# Reading a nanobody interface on a DUF732 protein

The target is a DUF732 domain-containing protein from Nocardiaceae, and the sequence used may be just one domain of it. The binding site is mostly helical, with flanking loops.

Target sequence: MTTVPPPAPLPPAPPAAGGIDSRSPDRIVADSGERGQRYLAALRVAGIPPTGMDAAEVLYAQGTCEALARGDARSSVLAEFDSVGTAYAQFLPMPADRIAEIYVSTAERTYC

Starting binder, a 112-residue nanobody: EVQLVESGGGLVQAGGSLRLSCVASGIISRLPYMAWYRQPPGNERDWVATIALRVTNYADSVKGRFTVSRDNAKNTLYLQMNSLEPEDTATYYCWDGFFQIWGQGTLVTVSS

Backbone model:
């Protein structure tokens, strides 16, 4: 794959400089508190690098916990992470299904 | 290479509706973290809405009027804009958080 995209995420200029709403990505991370910080740290320990997508990752945990709480099958929750797993597997030395499992199990342990 | 192309902008009367589309090309699976931003004339780019997997968030100014959604089969992110106001006049941009890529924008003009 000689045309592998740049490592994600690239550090471009912040989205919407100067006009960012209070629920911007940075606000989402801040509002998650200690629970969010433990979740993010646990992701790094499990092998998911700090890629500048903290807001997305906190939102992933929120969605996982909500789905499990309403009784969705865990296999259905894992399937939601197929796109995340596939995208990261291009850059990390681990399979996409392992990446999906890390996101779900870490949320179960630290965020839910 | 991933590209985002917005469409659906135009001139609409206050109280009207528009549906914006953002087609992602160069990717096989859906992008897990995307957003809509807008830049009103003479102003900074403002965050409008985010979708992270199934979790959606909206700026206060658009809550209840705008809905973000996606069609995985078409690799398309949508912004349904209802009850449009002249203050919604802006160039609307699609953004991808994984590759941190912006679309070129689509202009929405809301006449009074």
């Amino acid at each position: 794959m000689t045309t592998v995209p740049p490592p994600a995420p690239l550090p471009p200029a912040p989205p919407a400089a100067g006009g960012i709403d209070s629920r911007s990505p940075d606000r989402i991370v801040a509002d998650s508190g200690e629970r969010g910080q433990r979740y993010l740290a646990a992701l790094r320990v499990a092998g998911i690098p700090p890629t500048g997508m903290d807001a997305a990752e906190v939102l992933y945990a929120q969605g996982t916990c909500e789905a499990l709480a309403r009784g969705d099958a865990r296999s259905s929750v894992l399937a939601e992470f197929d796109s995340v797993g596939t995208a990261y597997a291009q850059f990390l030395p681990m399979p996409a299904d392992r990446i999906a499992e890390i996101y779900v199990s870490t949320a179960e342990r630290t965020y839910c | 290479e991933v590209q985002l192309v917005e469409s659906g902008g135009g001139l609409v009367q206050a109280g009207g509706s528009l549906r914006l589309s953002c087609v992602a090309s160069g990717i096989i699976s859906r992008l897990p973290y995307m957003a809509w931003y807008r830049q009103p004339p003479g102003n900074e780019r403002d965050w409008v809405a985010t979708i992270a997997l199934r979790v959606t968030n909206y700026a206060d100014s658009v809550k209840g009027r705008f809905t973000v959604s996606r069609d995985n089969a078409k690799n398309t992110l949508y912004l349904q804009m209802n009850s449009l106001e002249p203050e919604d006049t802006a160039t609307y941009y699609c953004w991808d958080g994984f590759f941190q890529i912006w679309g070129q924008g689509t202009l929405v003009t809301v006449s009074s």

Numbering runs sequentially along each chain rather than by an antibody scheme. The site includes the target's helical residues Ala56, Leu59, Tyr60 and much of Glu80 to Phe91, along with Met53 in a loop. All structures and outcomes here are computed, so experiments might tell a different story.

Each step makes one or two substitutions in the binder and is compared with the parent, the best design so far. The starting nanobody is the first parent.

## R30Y and V55L

What follows from putting tyrosine in CDR1 and leucine in CDR2? The pair is disfavored by the calculation. The parent's Arg30 forms a salt bridge with target Glu80 and a hydrogen bond to its backbone, while Val55 only grazes target Leu59, Gln62 and Gly63. The variant has no reliable pose. Losing the charge pair may matter, but neither substitution is isolated.

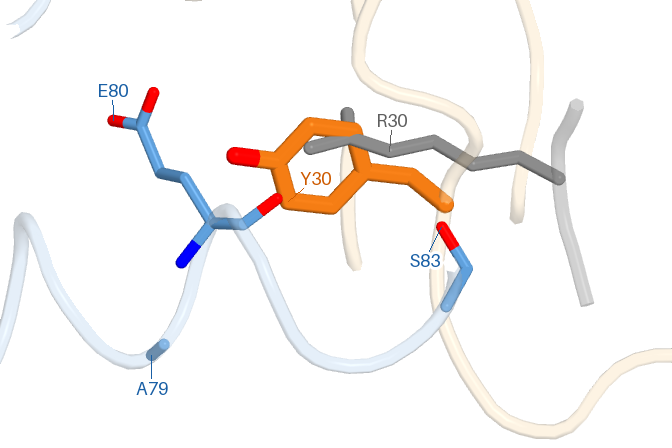
R30Y near target Ala79, Glu80 and Ser83, with the old side chain gray, the new one orange and target residues blue. In every panel, a dashed line is a polar contact in that particular model; the text follows the consensus of the predictions, so the two can differ.

## Y58I and F98D

How does the binder fare when two aromatic residues are replaced? Predicted affinity is lower. Tyr58 in CDR2 has no consistent target contact, whereas Phe98 in CDR3 rests against target Met53, Ala87, Tyr88 and Phe91. The variant cannot be placed confidently. A charged aspartate in that hydrophobic patch is the likelier cause, though Y58I may contribute.

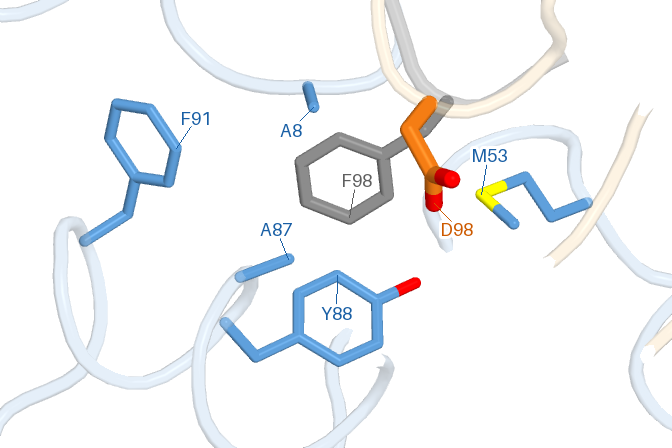
F98D laid onto the parent's pose, with target Met53, Ala87, Tyr88 and Phe91.

## P32V and R54S

What happens with valine in CDR1 and serine in CDR2? The modelled interaction gets much stronger, and this variant becomes the parent. Pro32 packs against target Val84; Val32 keeps that contact, adds Ser83 and makes a backbone hydrogen bond to target Tyr60. Unlike proline, valine has a backbone NH to donate, which may help.

Arg54 forms a salt bridge with target Glu80 but also lies near the target's like-charged Arg70. Ser54 gives up both and just brushes Glu80. The pose shifts, and binder Arg30 now lies along target Ser83, Thr86 and Ala87. The credit cannot be divided between the two substitutions.

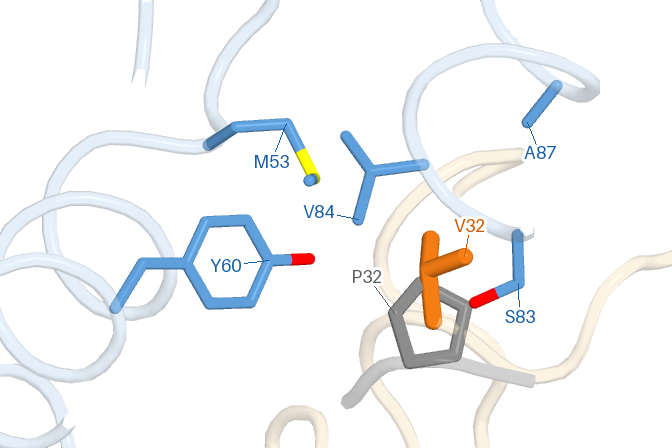
P32V among target Met53, Tyr60, Ser83, Val84 and Ala87.

## F98L

How does leucine compare with phenylalanine in CDR3? It is inferior by the score. Leu98 still meets target Met53, Tyr88 and Phe91 but loses Ala87. The broad ring probably covers this patch more fully than a smaller, branched side chain can.

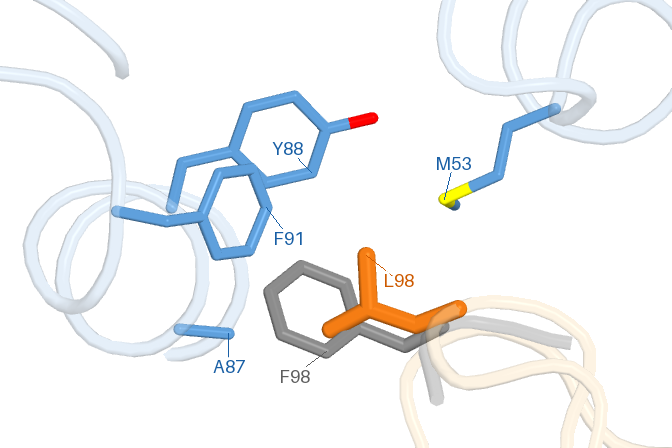
F98L with the parent laid onto the new pose, beside target Met53, Ala87, Tyr88 and Phe91.

## S29Y and V32D

What do tyrosine and aspartate do in CDR1? Together they are predicted to be very harmful. Ser29 has no stable contact in the parent, while Val32 packs on target Ser83 and Val84 and hydrogen-bonds to Tyr60. No dependable pose emerges. Burying a carboxylate beside Val84 could be costly, although the added bulk at 29 cannot be excluded.

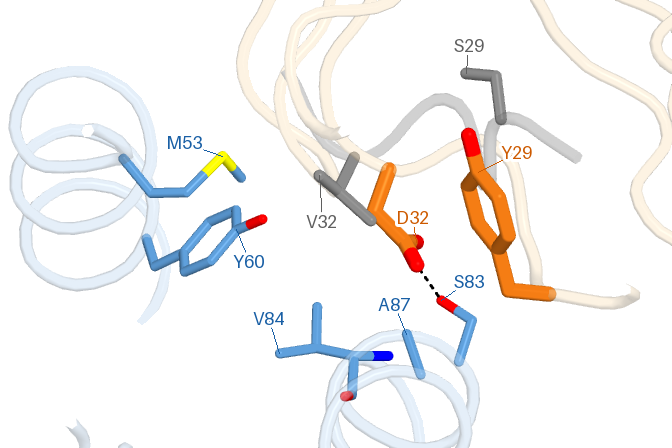
V32D and S29Y, with target Tyr60, Ser83, Val84 and Ala87.

## Y33I

What comes of exchanging a CDR1 tyrosine for isoleucine? Predicted affinity falls sharply. Tyr33 sits against target Met53 and Ala56, and with Ile33 the binder has no convincing placement. Hydrophobic character alone appears insufficient here.

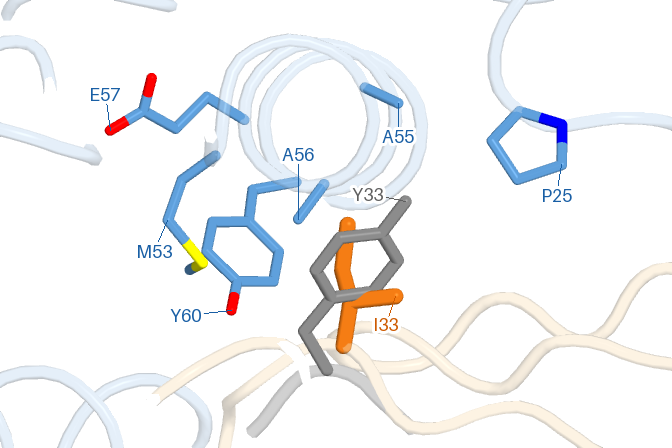
Y33I laid onto the parent's pose, near target Met53, Ala56 and Tyr60.

## R30L and F98L

How does a leucine in both CDR1 and CDR3 turn out? The calculation strongly disfavors it. Leu30 makes no lasting contact where Arg30 meets target Ser83, Thr86 and Ala87. Of the four target residues that Phe98 touches, Leu98 retains only Tyr88. F98L alone costs less, which suggests that R30L adds to the loss.

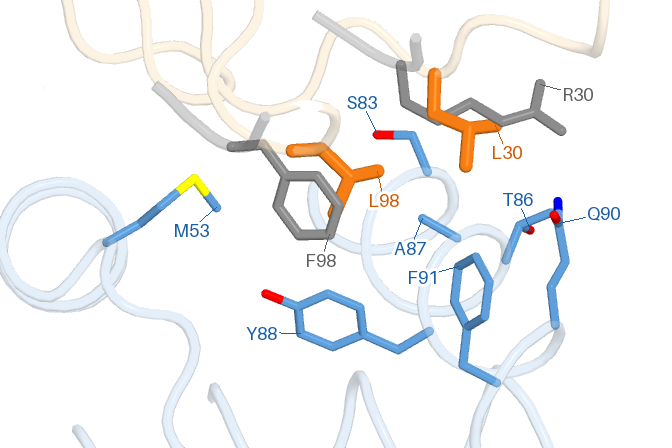
F98L and R30L, with target Met53, Ser83, Thr86, Ala87, Tyr88 and Phe91.

## R30E and V32A

What is the effect of reversing one CDR1 charge and trimming a nearby side chain? The modelled interaction gets much weaker. Glu30 touches the same target residues as Arg30, and Ala32 keeps the hydrogen bond to Tyr60 and the contact with Val84, losing only Ser83. These modest differences do not explain so large a drop. The reversed charge, thinner packing or both could be involved.

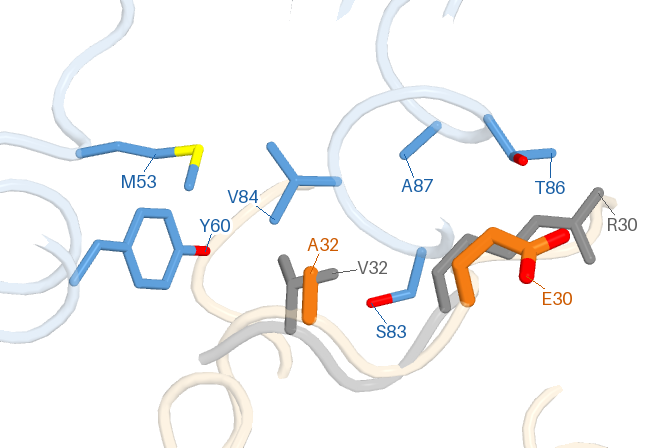
V32A and R30E beside target Tyr60, Ser83, Val84, Thr86 and Ala87.

## R30S

What if the CDR1 arginine alone becomes serine? The result is inferior by the score. Arg30 stretches across target Ser83, Thr86 and Ala87, but Ser30 only skims Ser83 and Ala87, and the pose moves. Arginine's reach along the helix seems useful, though Glu30 makes the same contacts in a far poorer variant, so reach may not be everything.

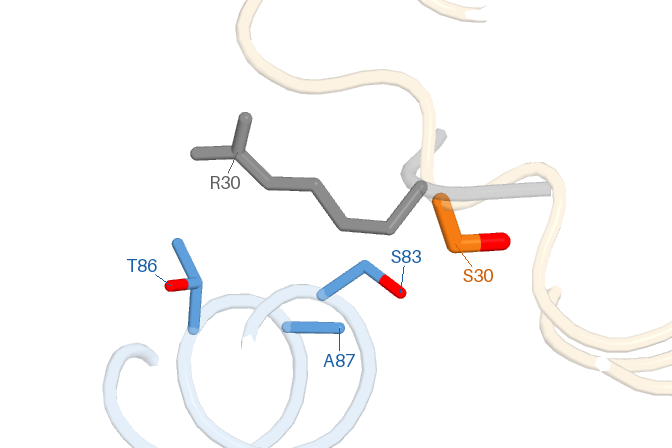
R30S next to target Ser83, Thr86 and Ala87.

## F98P

How does proline perform at this CDR3 position? It is predicted to do great harm. The parent's contacts with target Met53, Ala87, Tyr88 and Phe91 give way to an uncertain pose. Proline offers much less surface than phenylalanine and restricts the backbone, and either could account for this.

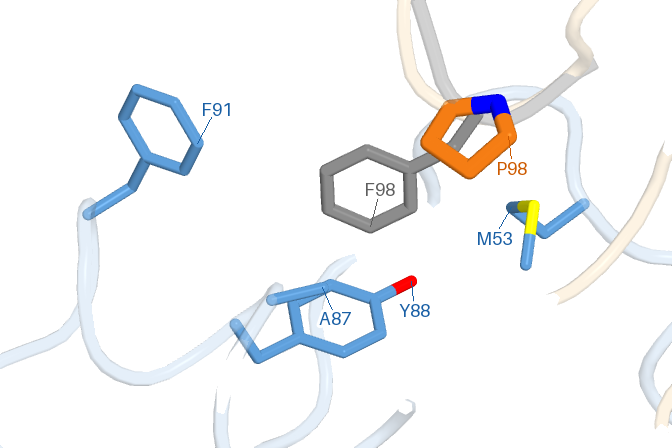
F98P laid onto the parent's pose, facing target Met53, Ala87, Tyr88 and Phe91.

## L53I and A59S

What results from two conservative changes in CDR2? Predicted affinity is far lower. Leu53 nestles among target Tyr60, Phe81 and Val84, while Ala59 has no regular contact. The variant yields no trustworthy pose. Isoleucine branches closer to the backbone and may fit this hydrophobic pocket poorly, but A59S is not tested separately.

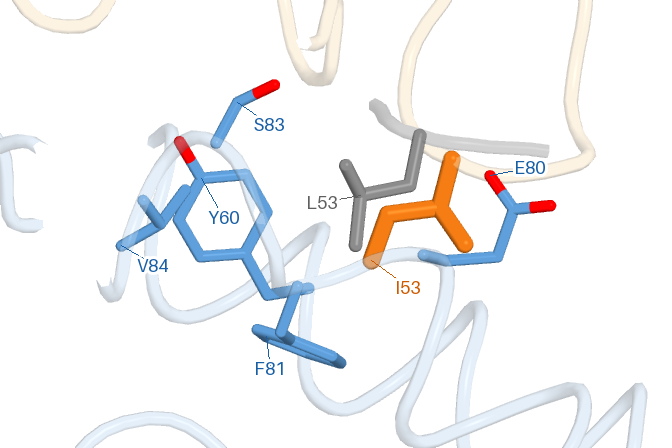
L53I among target Tyr60, Glu80, Phe81 and Val84.

## Y33D

How does the interface respond to aspartate in place of the CDR1 tyrosine? The modelled interaction weakens greatly, and the pose becomes unreliable. Aspartate is short and charged, so it is probably a poor substitute for a ring lying on the nonpolar side chains of target Met53 and Ala56.

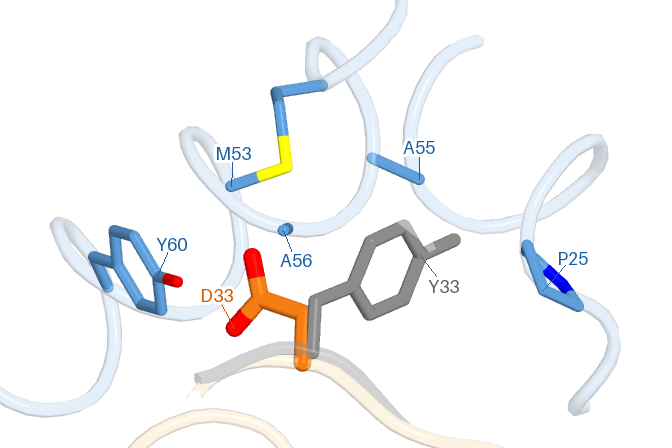
Y33D laid onto the parent's pose, beside target Met53, Ala55 and Ala56.

## Y33W

And what about tryptophan there? It is heavily disfavored by the calculation. No confident arrangement replaces the packing of Tyr33 on target Met53 and Ala56. Aromaticity alone seems not to suffice: the larger ring may not fit, or tyrosine's hydroxyl may matter in a way the contacts do not reveal.

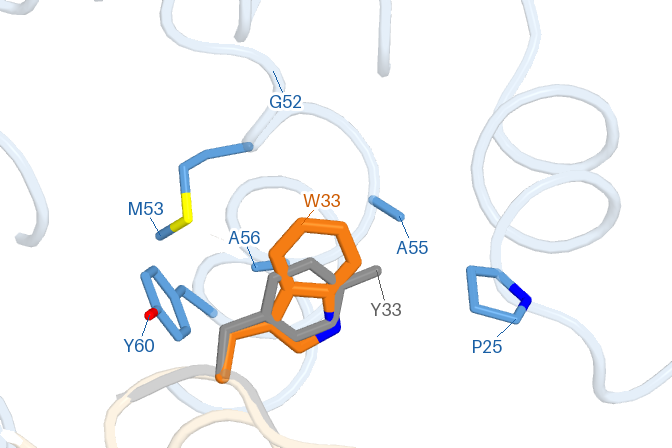
Y33W laid onto the parent's pose, near target Gly52, Met53, Ala56 and Tyr60.

## Y33K

How does lysine fare in the same place? It is far inferior by the score, and its position on the target is unresolved. A flexible, charged chain presumably cannot reproduce the flat surface that Tyr33 offers target Met53 and Ala56. Taken with isoleucine, aspartate and tryptophan, this points to a preference for tyrosine's particular size and shape.

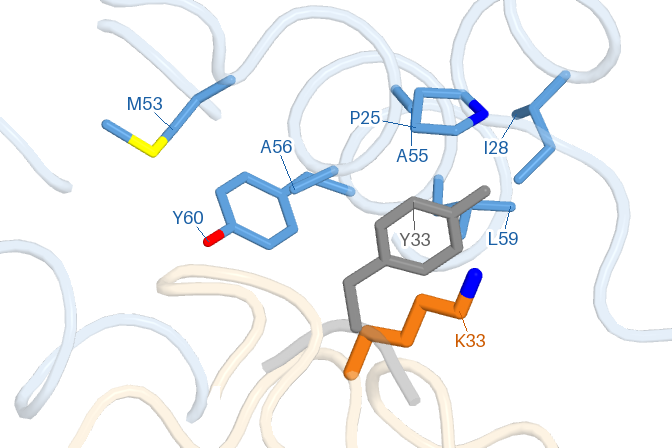
Y33K with target Pro25, Met53, Ala56, Leu59 and Tyr60.

## R30N and F98Y

What do asparagine in CDR1 and tyrosine in CDR3 bring? The combination is predicted to be severely harmful and leaves no well-defined pose. Asparagine is shorter than the arginine that spans target Ser83, Thr86 and Ala87, and tyrosine adds a hydroxyl to the ring packed against target Met53, Tyr88 and Phe91. Either might be responsible.

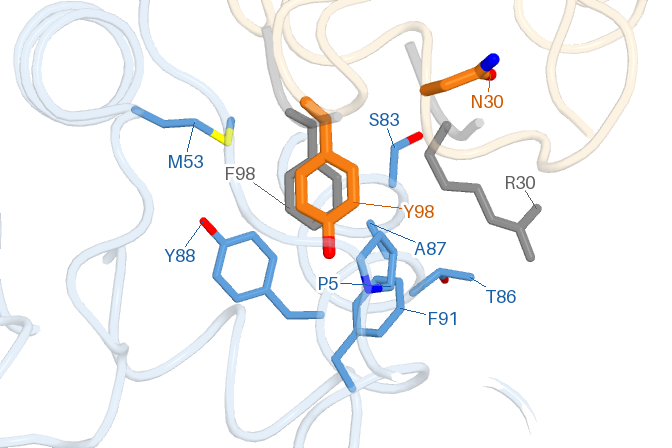
F98Y and R30N, with target Met53, Ser83, Thr86, Ala87, Tyr88 and Phe91.

## V55Y

What happens when a CDR2 valine grows into tyrosine? Predicted affinity drops steeply. Val55 packs on target Leu59, and Tyr55 extends this to Gln62 and Gly63. The pose shifts, and the binder's own Arg70 gains a salt bridge with target Glu80.

In CDR1, however, Arg30 loses target Thr86, and Val32 loses both Ser83 and its hydrogen bond to Tyr60. The larger side chain appears to buy local contact at the expense of more valuable interactions elsewhere.

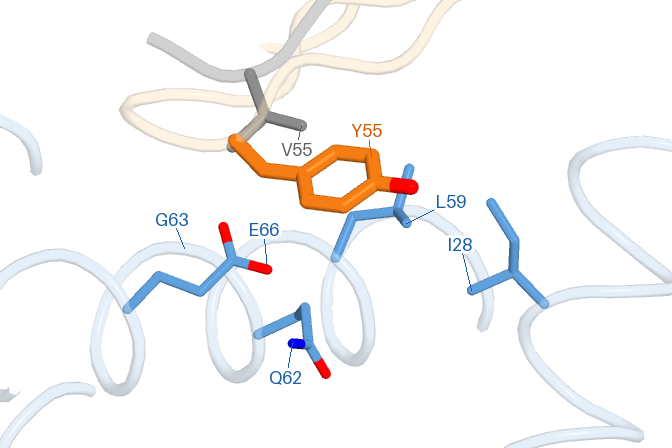
V55Y beside target Leu59, Gln62, Gly63 and Glu66.

## L53G

What follows from changing the CDR2 leucine to glycine? The modelled interaction becomes far weaker, with no credible pose. Glycine has no side chain to fill the space between target Tyr60, Phe81 and Val84, and it may loosen the loop. Because it is changed alone, this step supports Leu53 as an anchor.

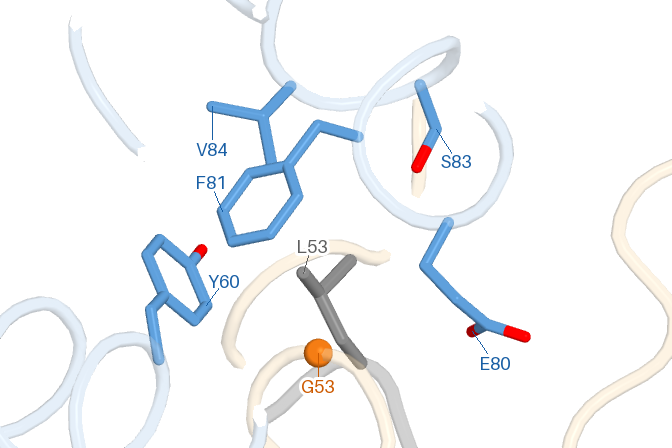
L53G laid onto the parent's pose, with target Tyr60, Phe81 and Val84.

## N57V

How does valine compare with asparagine in CDR2? It is favored by the calculation and is carried forward. Asn57 makes only glancing contact with target Arg23, Ile28 and Leu59, whereas Val57 packs against Leu59 in a shifted pose. A compact nonpolar group probably suits that leucine better than a polar amide does.

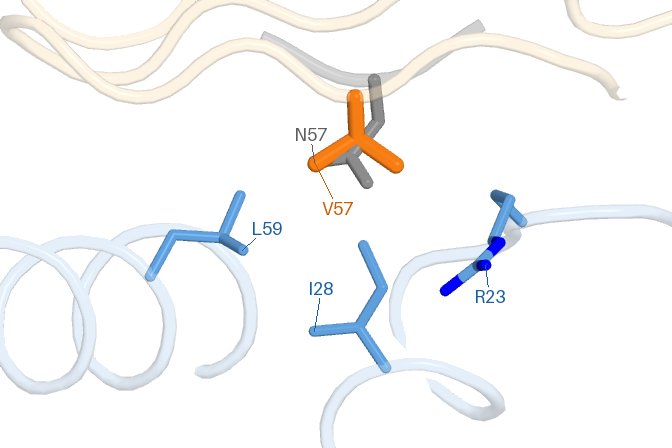
N57V near target Arg23, Ile28 and Leu59.

## The resulting design

The best design overall carries P32V, R54S and N57V. It is far superior to the start by the score, and its interface is predicted with confidence. In this model Ser54 hydrogen-bonds to target Glu80, and framework Trp102 rests on target Pro15.

Final sequence: EVQLVESGGGLVQAGGSLRLSCVASGIISRLVYMAWYRQPPGNERDWVATIALSVTVYADSVKGRFTVSRDNAKNTLYLQMNSLEPEDTATYYCWDGFFQIWGQGTLVTVSS

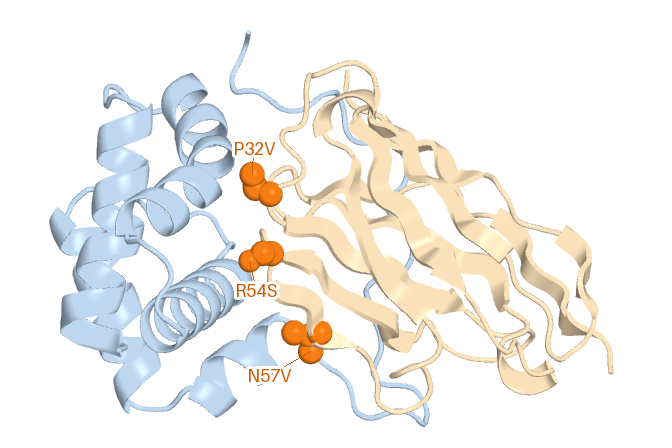
The whole final complex, with the target pale blue, the binder pale orange and the side chains that differ from the start shown as orange spheres.

## What this target wants from a binder

The predictions favor a closely fitted, largely hydrophobic interface built on three binder residues. Tyr33 covers target Met53 and Ala56, Leu53 fills the space among target Tyr60, Phe81 and Val84, and Phe98 spans target Met53, Ala87, Tyr88 and Phe91.

Around them, the calculations prefer a long arginine at binder position 30, lying on target Thr86 and Ala87, and compact nonpolar residues at 52, 55 and 57 against target Leu59. Valine at 32, with its backbone hydrogen bond to target Tyr60, and a small polar serine at 54 are favored as a pair.

The models argue against isoleucine, tryptophan or charged residues at 33, smaller side chains at 30, 53 or 98, and a bulky ring at 55. Acidic residues at 30, 32 and 98 are also suspect, though each appears only alongside another substitution. An added contact is best judged by what happens to the rest of the interface.